Q: The target is an addiction module toxin from unclassified Gammaproteobacteria: MWTIYEKKSLLKSIRAVPLRIRKEYEIWKRIVELEGIHGLRLIKGYHDEALKGEWKGFRSSRLSLQWRVIYKAEKEQLEVYVIDVNAHKY

The starting design is a 64-residue minibinder: QISMKKPFRDANGRKLTPEDFTLRPKSKLTPDEKEEFVSAFNALLKSGDSDPALIKRLIRKVEQ

Predicted structure:
């Protein structure tokens, strides 16, 4: 079973995230706990991908068209560090 | 205890340490919570958006 750590700032900022996205985030977290990042990659709708540039070394999953989970995986320790849940604005 | 084998930096160059993170407490799922997860997983199964074997494993693990 994988362990999820959440950045402390996320605990406050999550209050501003719409309820439907918070529910999607809970589902995402359960999948990671039970099946790890391999489970995320088998769910096409997440479009799970490695980030580039300033976020090199981090990954993103889509909870919706606009909302992303930004995280770092430590595969050898079976750990995920969630940095942020945010809306990508264009 | 949070074990960060290798410290890392966010996009702003800020060093992230164990003090920046908290562990999500594990609690036993209530029957209502199990039902919500199973419903979400069944929707994923019906959408064809994911590997059926993965989704069936998820359902079994949540119902256990």
């Amino acid at each position: 079973m994988w362990t999820i750590y959440e950045k402390k700032s996320l605990l406050k900022s999550i209050r501003a995230v719409p309820l439907r996205i918070r529910k999607e985030y809970e589902i995402w977290k359960r999948i990671v706990e039970l099946e790890g990042i391999h489970g995320l990659r088998l769910i096409k709708g997440y479009h799970d991908e490695a980030l580039k540039g300033e976020w090199k070394g981090f990954r993103s999953s889509r909870l919706s068209l606009q909302w992303r989970v930004i995280y770092k995986a430590e595969k050898e320790q079976l750990e995920v560090y969630v940095i942020d849940v945010n809306a990508h604005k264009y | 205890q949070i074990s960060m084998k290798k410290p890392f930096r966010d996009a702003n160059g800020r060093k992230l340490t164990p003090e920046d993170f908290t562990l999500r407490p594990k609690s036993k799922l209530t029957p209502d919570e199990k039902e919500e997860f199973v419903s979400a997983f069944n929707a994923l199964l019906k959408s064809g958006d994911s590997d059926p074997a993965l989704i069936k494993r998820l359902i079994r693990k949540v119902e256990q």

How does it sit?

A: All structures and outcomes here are computed predictions, not measurements. The binder's third strand pairs with the target's strand at Glu6, while binder Phe8 and Phe21 lie against target Tyr81 and Ile83. The binder's helices cover the target from Ile27 to Ile43.

Q: The first candidate has R24Y and R57W. What happens?

A: Binder Arg24 forms salt bridges with target Glu26 and Glu33, and binder Arg57 with Glu35. The pair is expected to hurt. Tyr24 hydrogen-bonds to target Ile4 and Glu26, and Trp57 meets Leu34 and Glu35, but these contacts probably cannot replace the lost charge pairing.

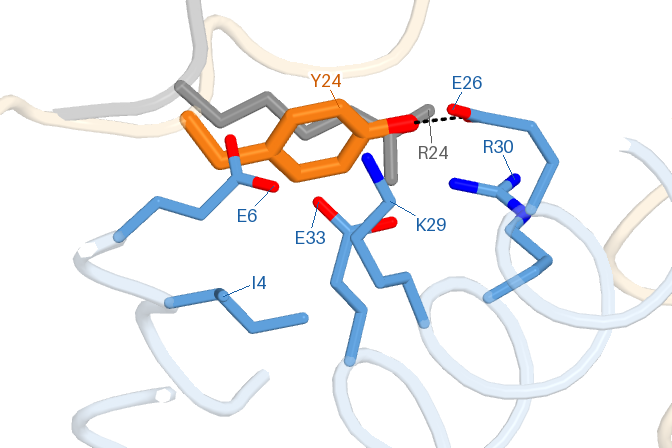
R24Y near target Glu26 and Glu33, with the old side chain gray, the new one orange and target residues blue. These views use one predicted model apiece and draw its polar contacts as dashes; the text follows the consensus of the predictions, so the two can differ.

Q: And A11I with T22R?

A: Binder Ala11 touches target Glu54 and Trp55; binder Thr22 touches Lys8 and Leu11. The candidate is predicted to be neutral and is not kept. Ile11 retains its neighbors. Arg22 loses Lys8 but preserves the backbone bond to target Glu6, which may matter more.

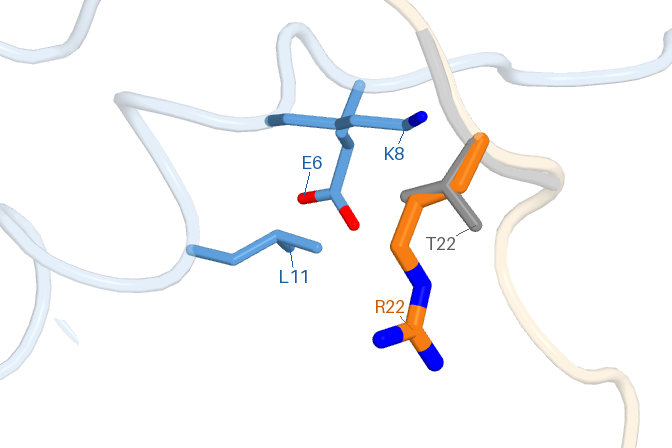
T22R beside target Glu6, Lys8 and Leu11.

Q: What about T22I, on that same strand, with F41L?

A: Phe41, in the binder's first helix, rests on target Ile31. The prediction comes out level. Leu41 has no stable contact, but binder Phe37 now reaches Ile31, perhaps compensating.

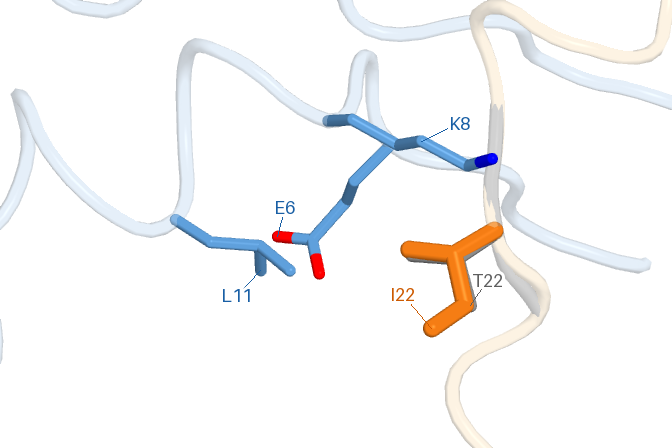
T22I beside target Glu6, Lys8 and Leu11.

Q: How do L16I and L54H fare?

A: Binder Leu16 grazes target Lys7 and Ile83, while binder Leu54 nestles among Glu35, Gly39, Leu42 and Ile43. This candidate comes out behind in the prediction. Ile16 stays peripheral. His54 hydrogen-bonds to Glu35, but its polar ring may suit this largely nonpolar patch poorly.

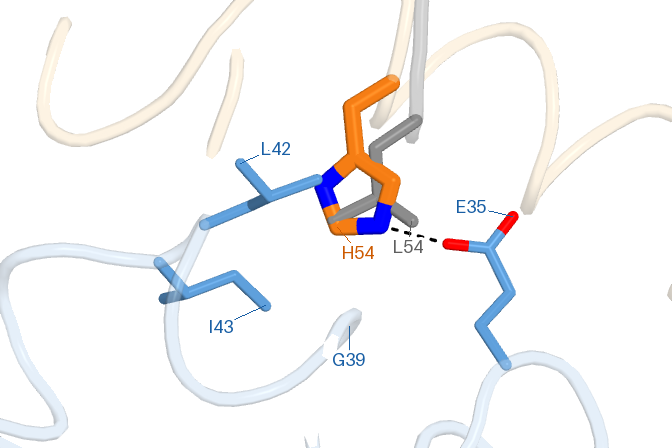
L54H among target Glu35, Gly39, Leu42 and Ile43.

Q: And L54Q with L58H?

A: Leu58, a turn beyond Leu54 on the binder's second helix, contacts target Ile31, Leu34 and Glu35. The changes are predicted to be severely damaging. No reliable placement emerges, so new contacts are unknown; making both leucines polar plausibly removes a hydrophobic anchor.

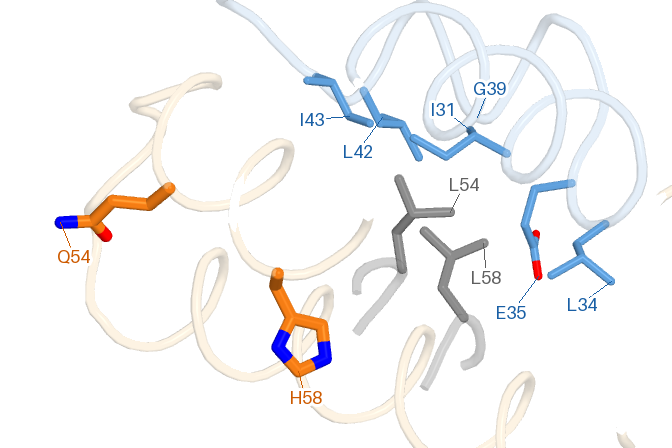
L54Q and L58H laid onto the earlier design's pose, near target Ile31, Leu34 and Leu42.

Q: What about D51P with L54F?

A: Binder Asp51 makes a backbone bond to target Leu42, which binder Leu54 also touches. Both changes together are predicted to be tolerated, without gain. Proline loses that bond, but binder Ser50 forms one to Leu42. Phe54 keeps leucine's neighbors, suggesting room for a larger nonpolar group.

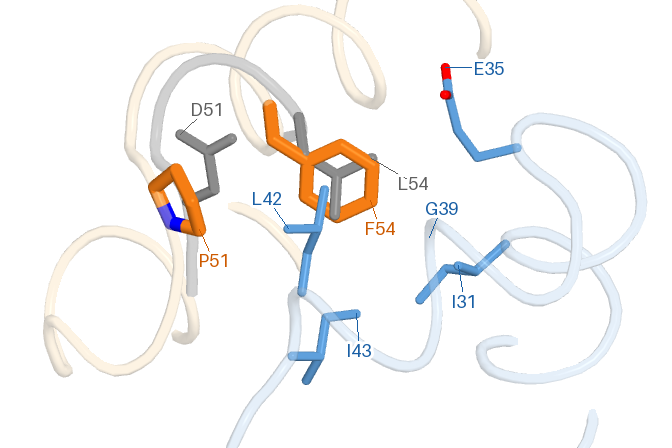
L54F and D51P near target Glu35, Leu42 and Ile43.

Q: And F21W with K26E?

A: Binder Phe21 lies against target Tyr5, Glu6, Lys7, Tyr81 and Ile83; binder Lys26 brushes Met1. The pair is predicted to be deleterious. Trp21 keeps the same partners and Glu26 has no consistent one, so the contacts leave the cause unclear.

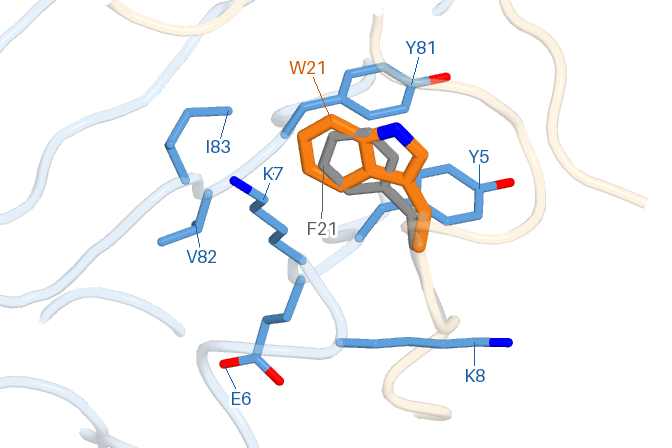
F21W among target Tyr5, Lys7, Tyr81 and Ile83.

Q: What do A11K and D51N do?

A: These binder loop positions touch target Glu54 and Trp55, and Leu42, respectively. No real difference is expected, so the start remains the working design. Both replacements keep those contacts, and the backbone bond to Leu42 apparently needs no charged side chain.

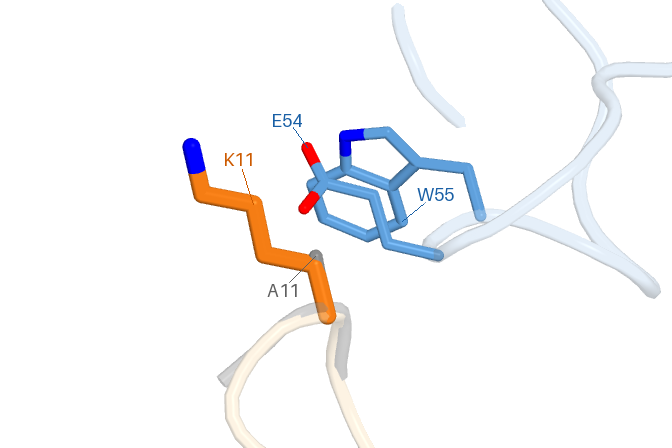
A11K beside target Glu54 and Trp55.

Q: And I2P with F41V?

A: Binder Ile2 rests against target Tyr5 and Tyr81, and binder Phe41 against Ile31. This candidate comes out ahead in the prediction and becomes the working design. Pro2 keeps both tyrosines, while Val41 only skims Ile31. Binder Gln1 gains a hydrogen bond to target Tyr5, and binder Ser3 bonds to Glu79. Proline may steady the terminus, though neither change is isolated.

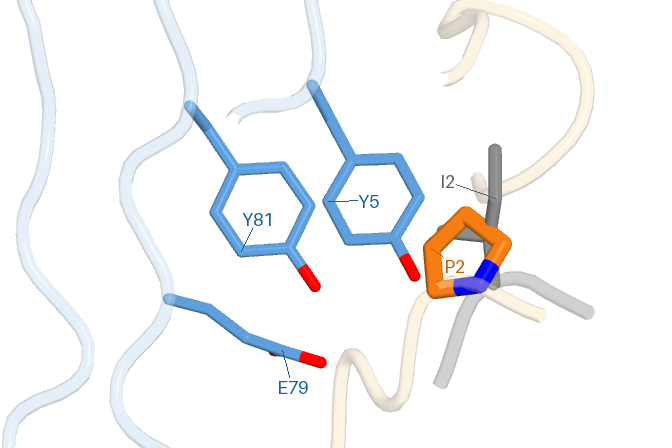
I2P near target Tyr5, Glu79 and Tyr81.

Q: From there, what about A11I with T22W?

A: Binder Ala11 still meets target Glu54 and Trp55, and binder Thr22 meets Leu11. These changes are expected to hurt. Ile11 loses Glu54, Trp22 adds target Lys8, and binder Asp10 leaves Trp55. Such small shifts offer no clear explanation.

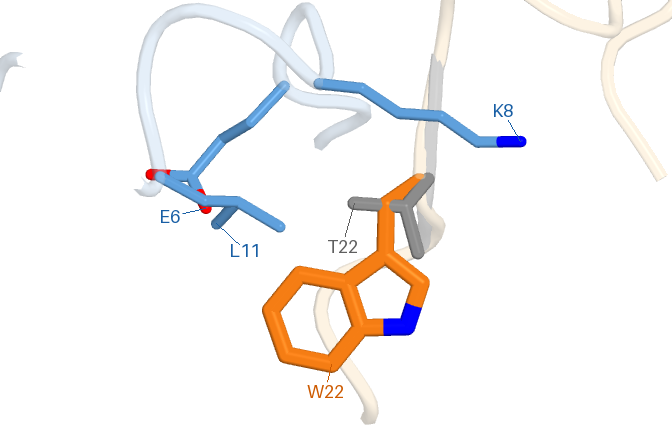
T22W beside target Glu6, Lys8 and Leu11.

Q: And T22I with F37L?

A: Binder Thr22 pairs with target Glu6, and binder Phe37 spans Ile27, Arg30, Ile31 and Leu34. The candidate falls far behind in the prediction. Ile22 preserves its contacts, but Leu37 misses Ile31 and Leu34. Since T22I is tolerated in an earlier pairing, the lost ring is the likelier cause.

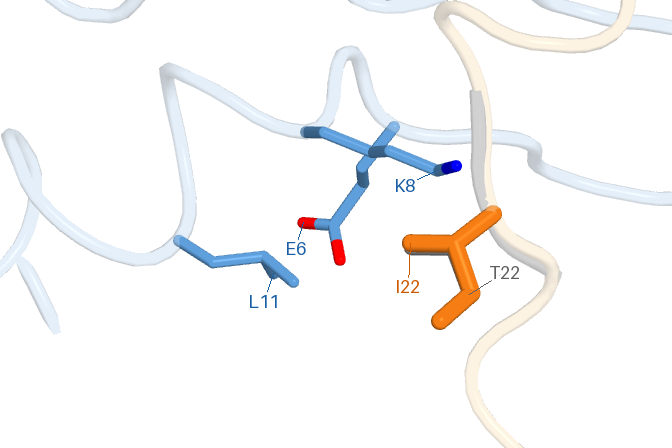
T22I near target Glu6, Lys8 and Leu11.

Q: How about D20Q with R24V?

A: Binder Asp20 and Arg24 make backbone bonds to target Lys8 and Ile4, respectively, and Arg24 has its salt bridges. The pair is predicted to be neutral and is not kept. The backbone bonds survive; the bridges do not. Removing arginine's repulsion with target Lys29 and Arg30 may offset that loss.

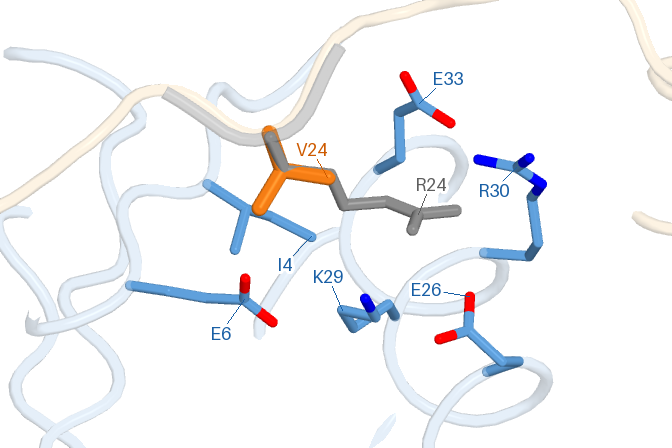
R24V near target Ile4, Glu26, Lys29 and Glu33.

Q: And F8Y with L58R?

A: Binder Phe8 contacts target Phe58, Lys72 and Tyr81; binder Leu58 covers Ile31, Leu34 and Glu35. This is expected to hurt badly. The binder cannot be placed with confidence. Burying a charge at binder position 58 is a plausible cause, but tyrosine's hydroxyl could contribute.

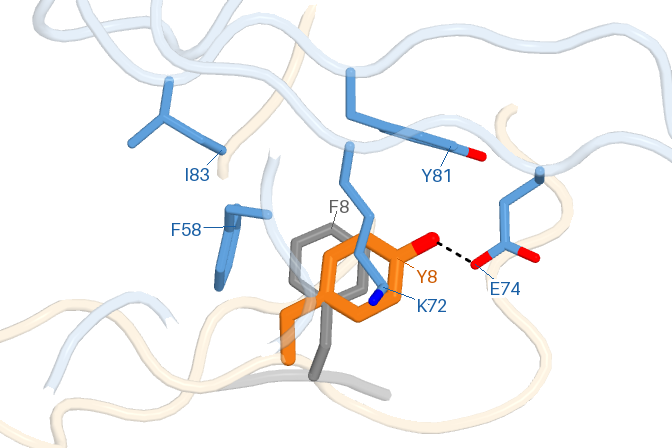
F8Y near target Phe58, Lys72 and Tyr81.

Q: What about M4F with A11F?

A: Binder Met4 touches and backbone-bonds to target Tyr81, while binder Ala11 adjoins Glu54 and Trp55. The prediction is essentially unchanged, and the working design stays. Phe4 touches Tyr81 without the bond, and Phe11 retains only Trp55. Extra bulk seems to buy nothing here.

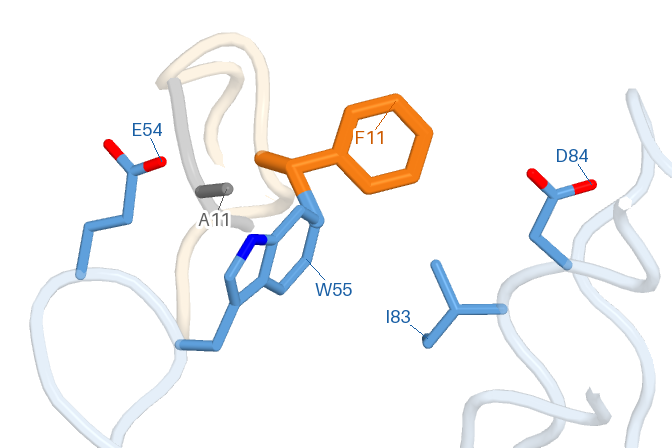
A11F near target Glu54 and Trp55.

Q: And A11G with L23E?

A: Binder Ala11 has those same neighbors, and binder Leu23 leans on target Tyr5. The pair is predicted to be beneficial and joins the working design. Gly11 nearly loses contact, Glu23 reaches target Thr3 as well as Tyr5, and binder Phe8 and Leu16 gain target Ile83 and Lys7, respectively. The strands may settle more closely through either change.

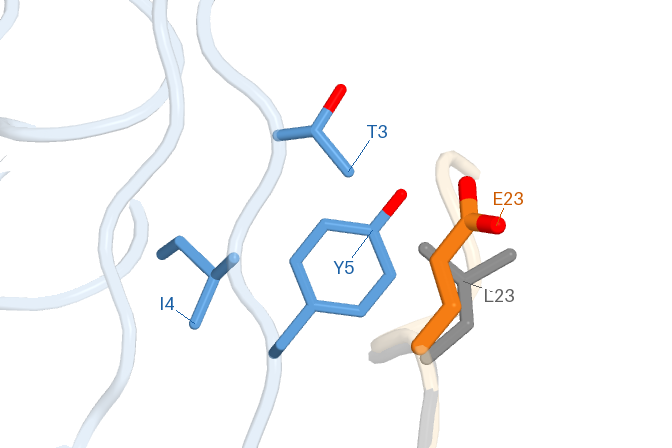
L23E beside target Thr3, Ile4 and Tyr5.

Q: What do R14E and F37Y do?

A: Binder Arg14 sits near the similarly charged target Lys7, and binder Phe37 still spans the target helix. They are predicted to be strongly deleterious. Glu14 gains a salt bridge to Lys7, yet Tyr37 loses target Ile31 and Leu34, perhaps because its hydroxyl resists burial.

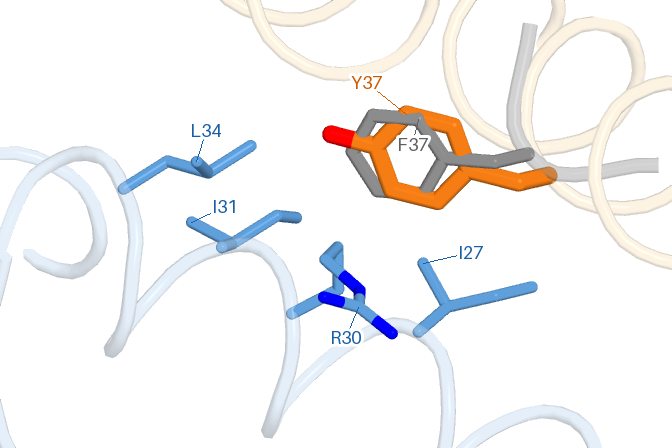
F37Y against target Ile27, Arg30, Ile31 and Leu34.

Q: And N12Y with F37Y?

A: Binder Asn12 only brushes target Trp55, and binder Phe37 sits as before. This comes out far behind in the prediction. Tyr12 settles against Trp55, but Tyr37 again misses target Ile31 and Leu34. The recurrence points toward F37Y, without isolating it.

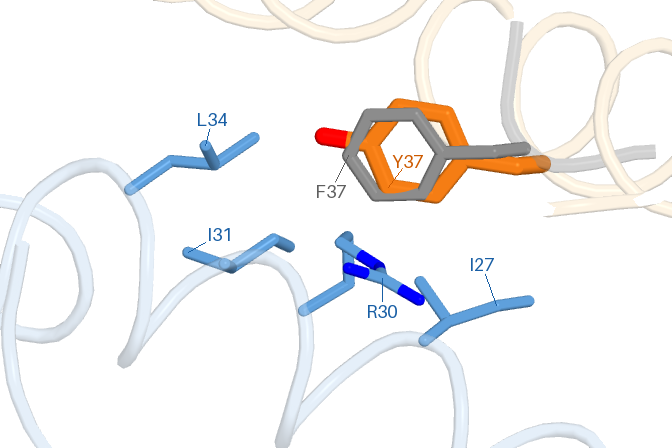
F37Y beside target Ile27, Arg30, Ile31 and Leu34.

Q: Which design is best overall?

A: The one carrying I2P, A11G, L23E and F41V, which has a confidently modelled interface and comes out far ahead of the start in the prediction: QPSMKKPFRDGNGRKLTPEDFTERPKSKLTPDEKEEFVSAVNALLKSGDSDPALIKRLIRKVEQ

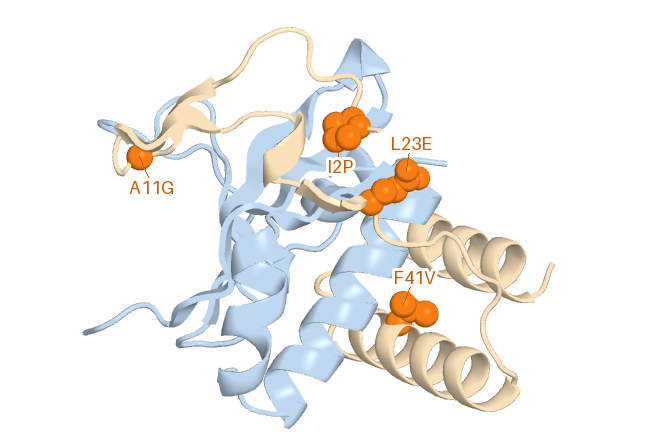
The final complex, with the target pale blue, the binder pale orange and changed side chains as orange spheres.

Q: What does this target want from a binder?

A: The predictions favor nonpolar cover for target Ile31, Leu34, Leu42 and Ile43: phenylalanine at binder position 37, leucine at 58, and leucine or phenylalanine at 54. They also favor backbone pairing along target Ile4 to Lys8, binder Phe8 and Phe21 against target Tyr81 and Ile83, and possibly binder Arg57 opposite target Glu35. In the binder, Pro2 with Val41 and Gly11 with Glu23 are favored as pairs.

Binder positions 11, 20, 22, 24 and 51 tolerate some variety, though added bulk brings no predicted gain. Judging from paired changes, the predictions argue most against polar or charged residues at 54 and 58, and against leucine or tyrosine at 37.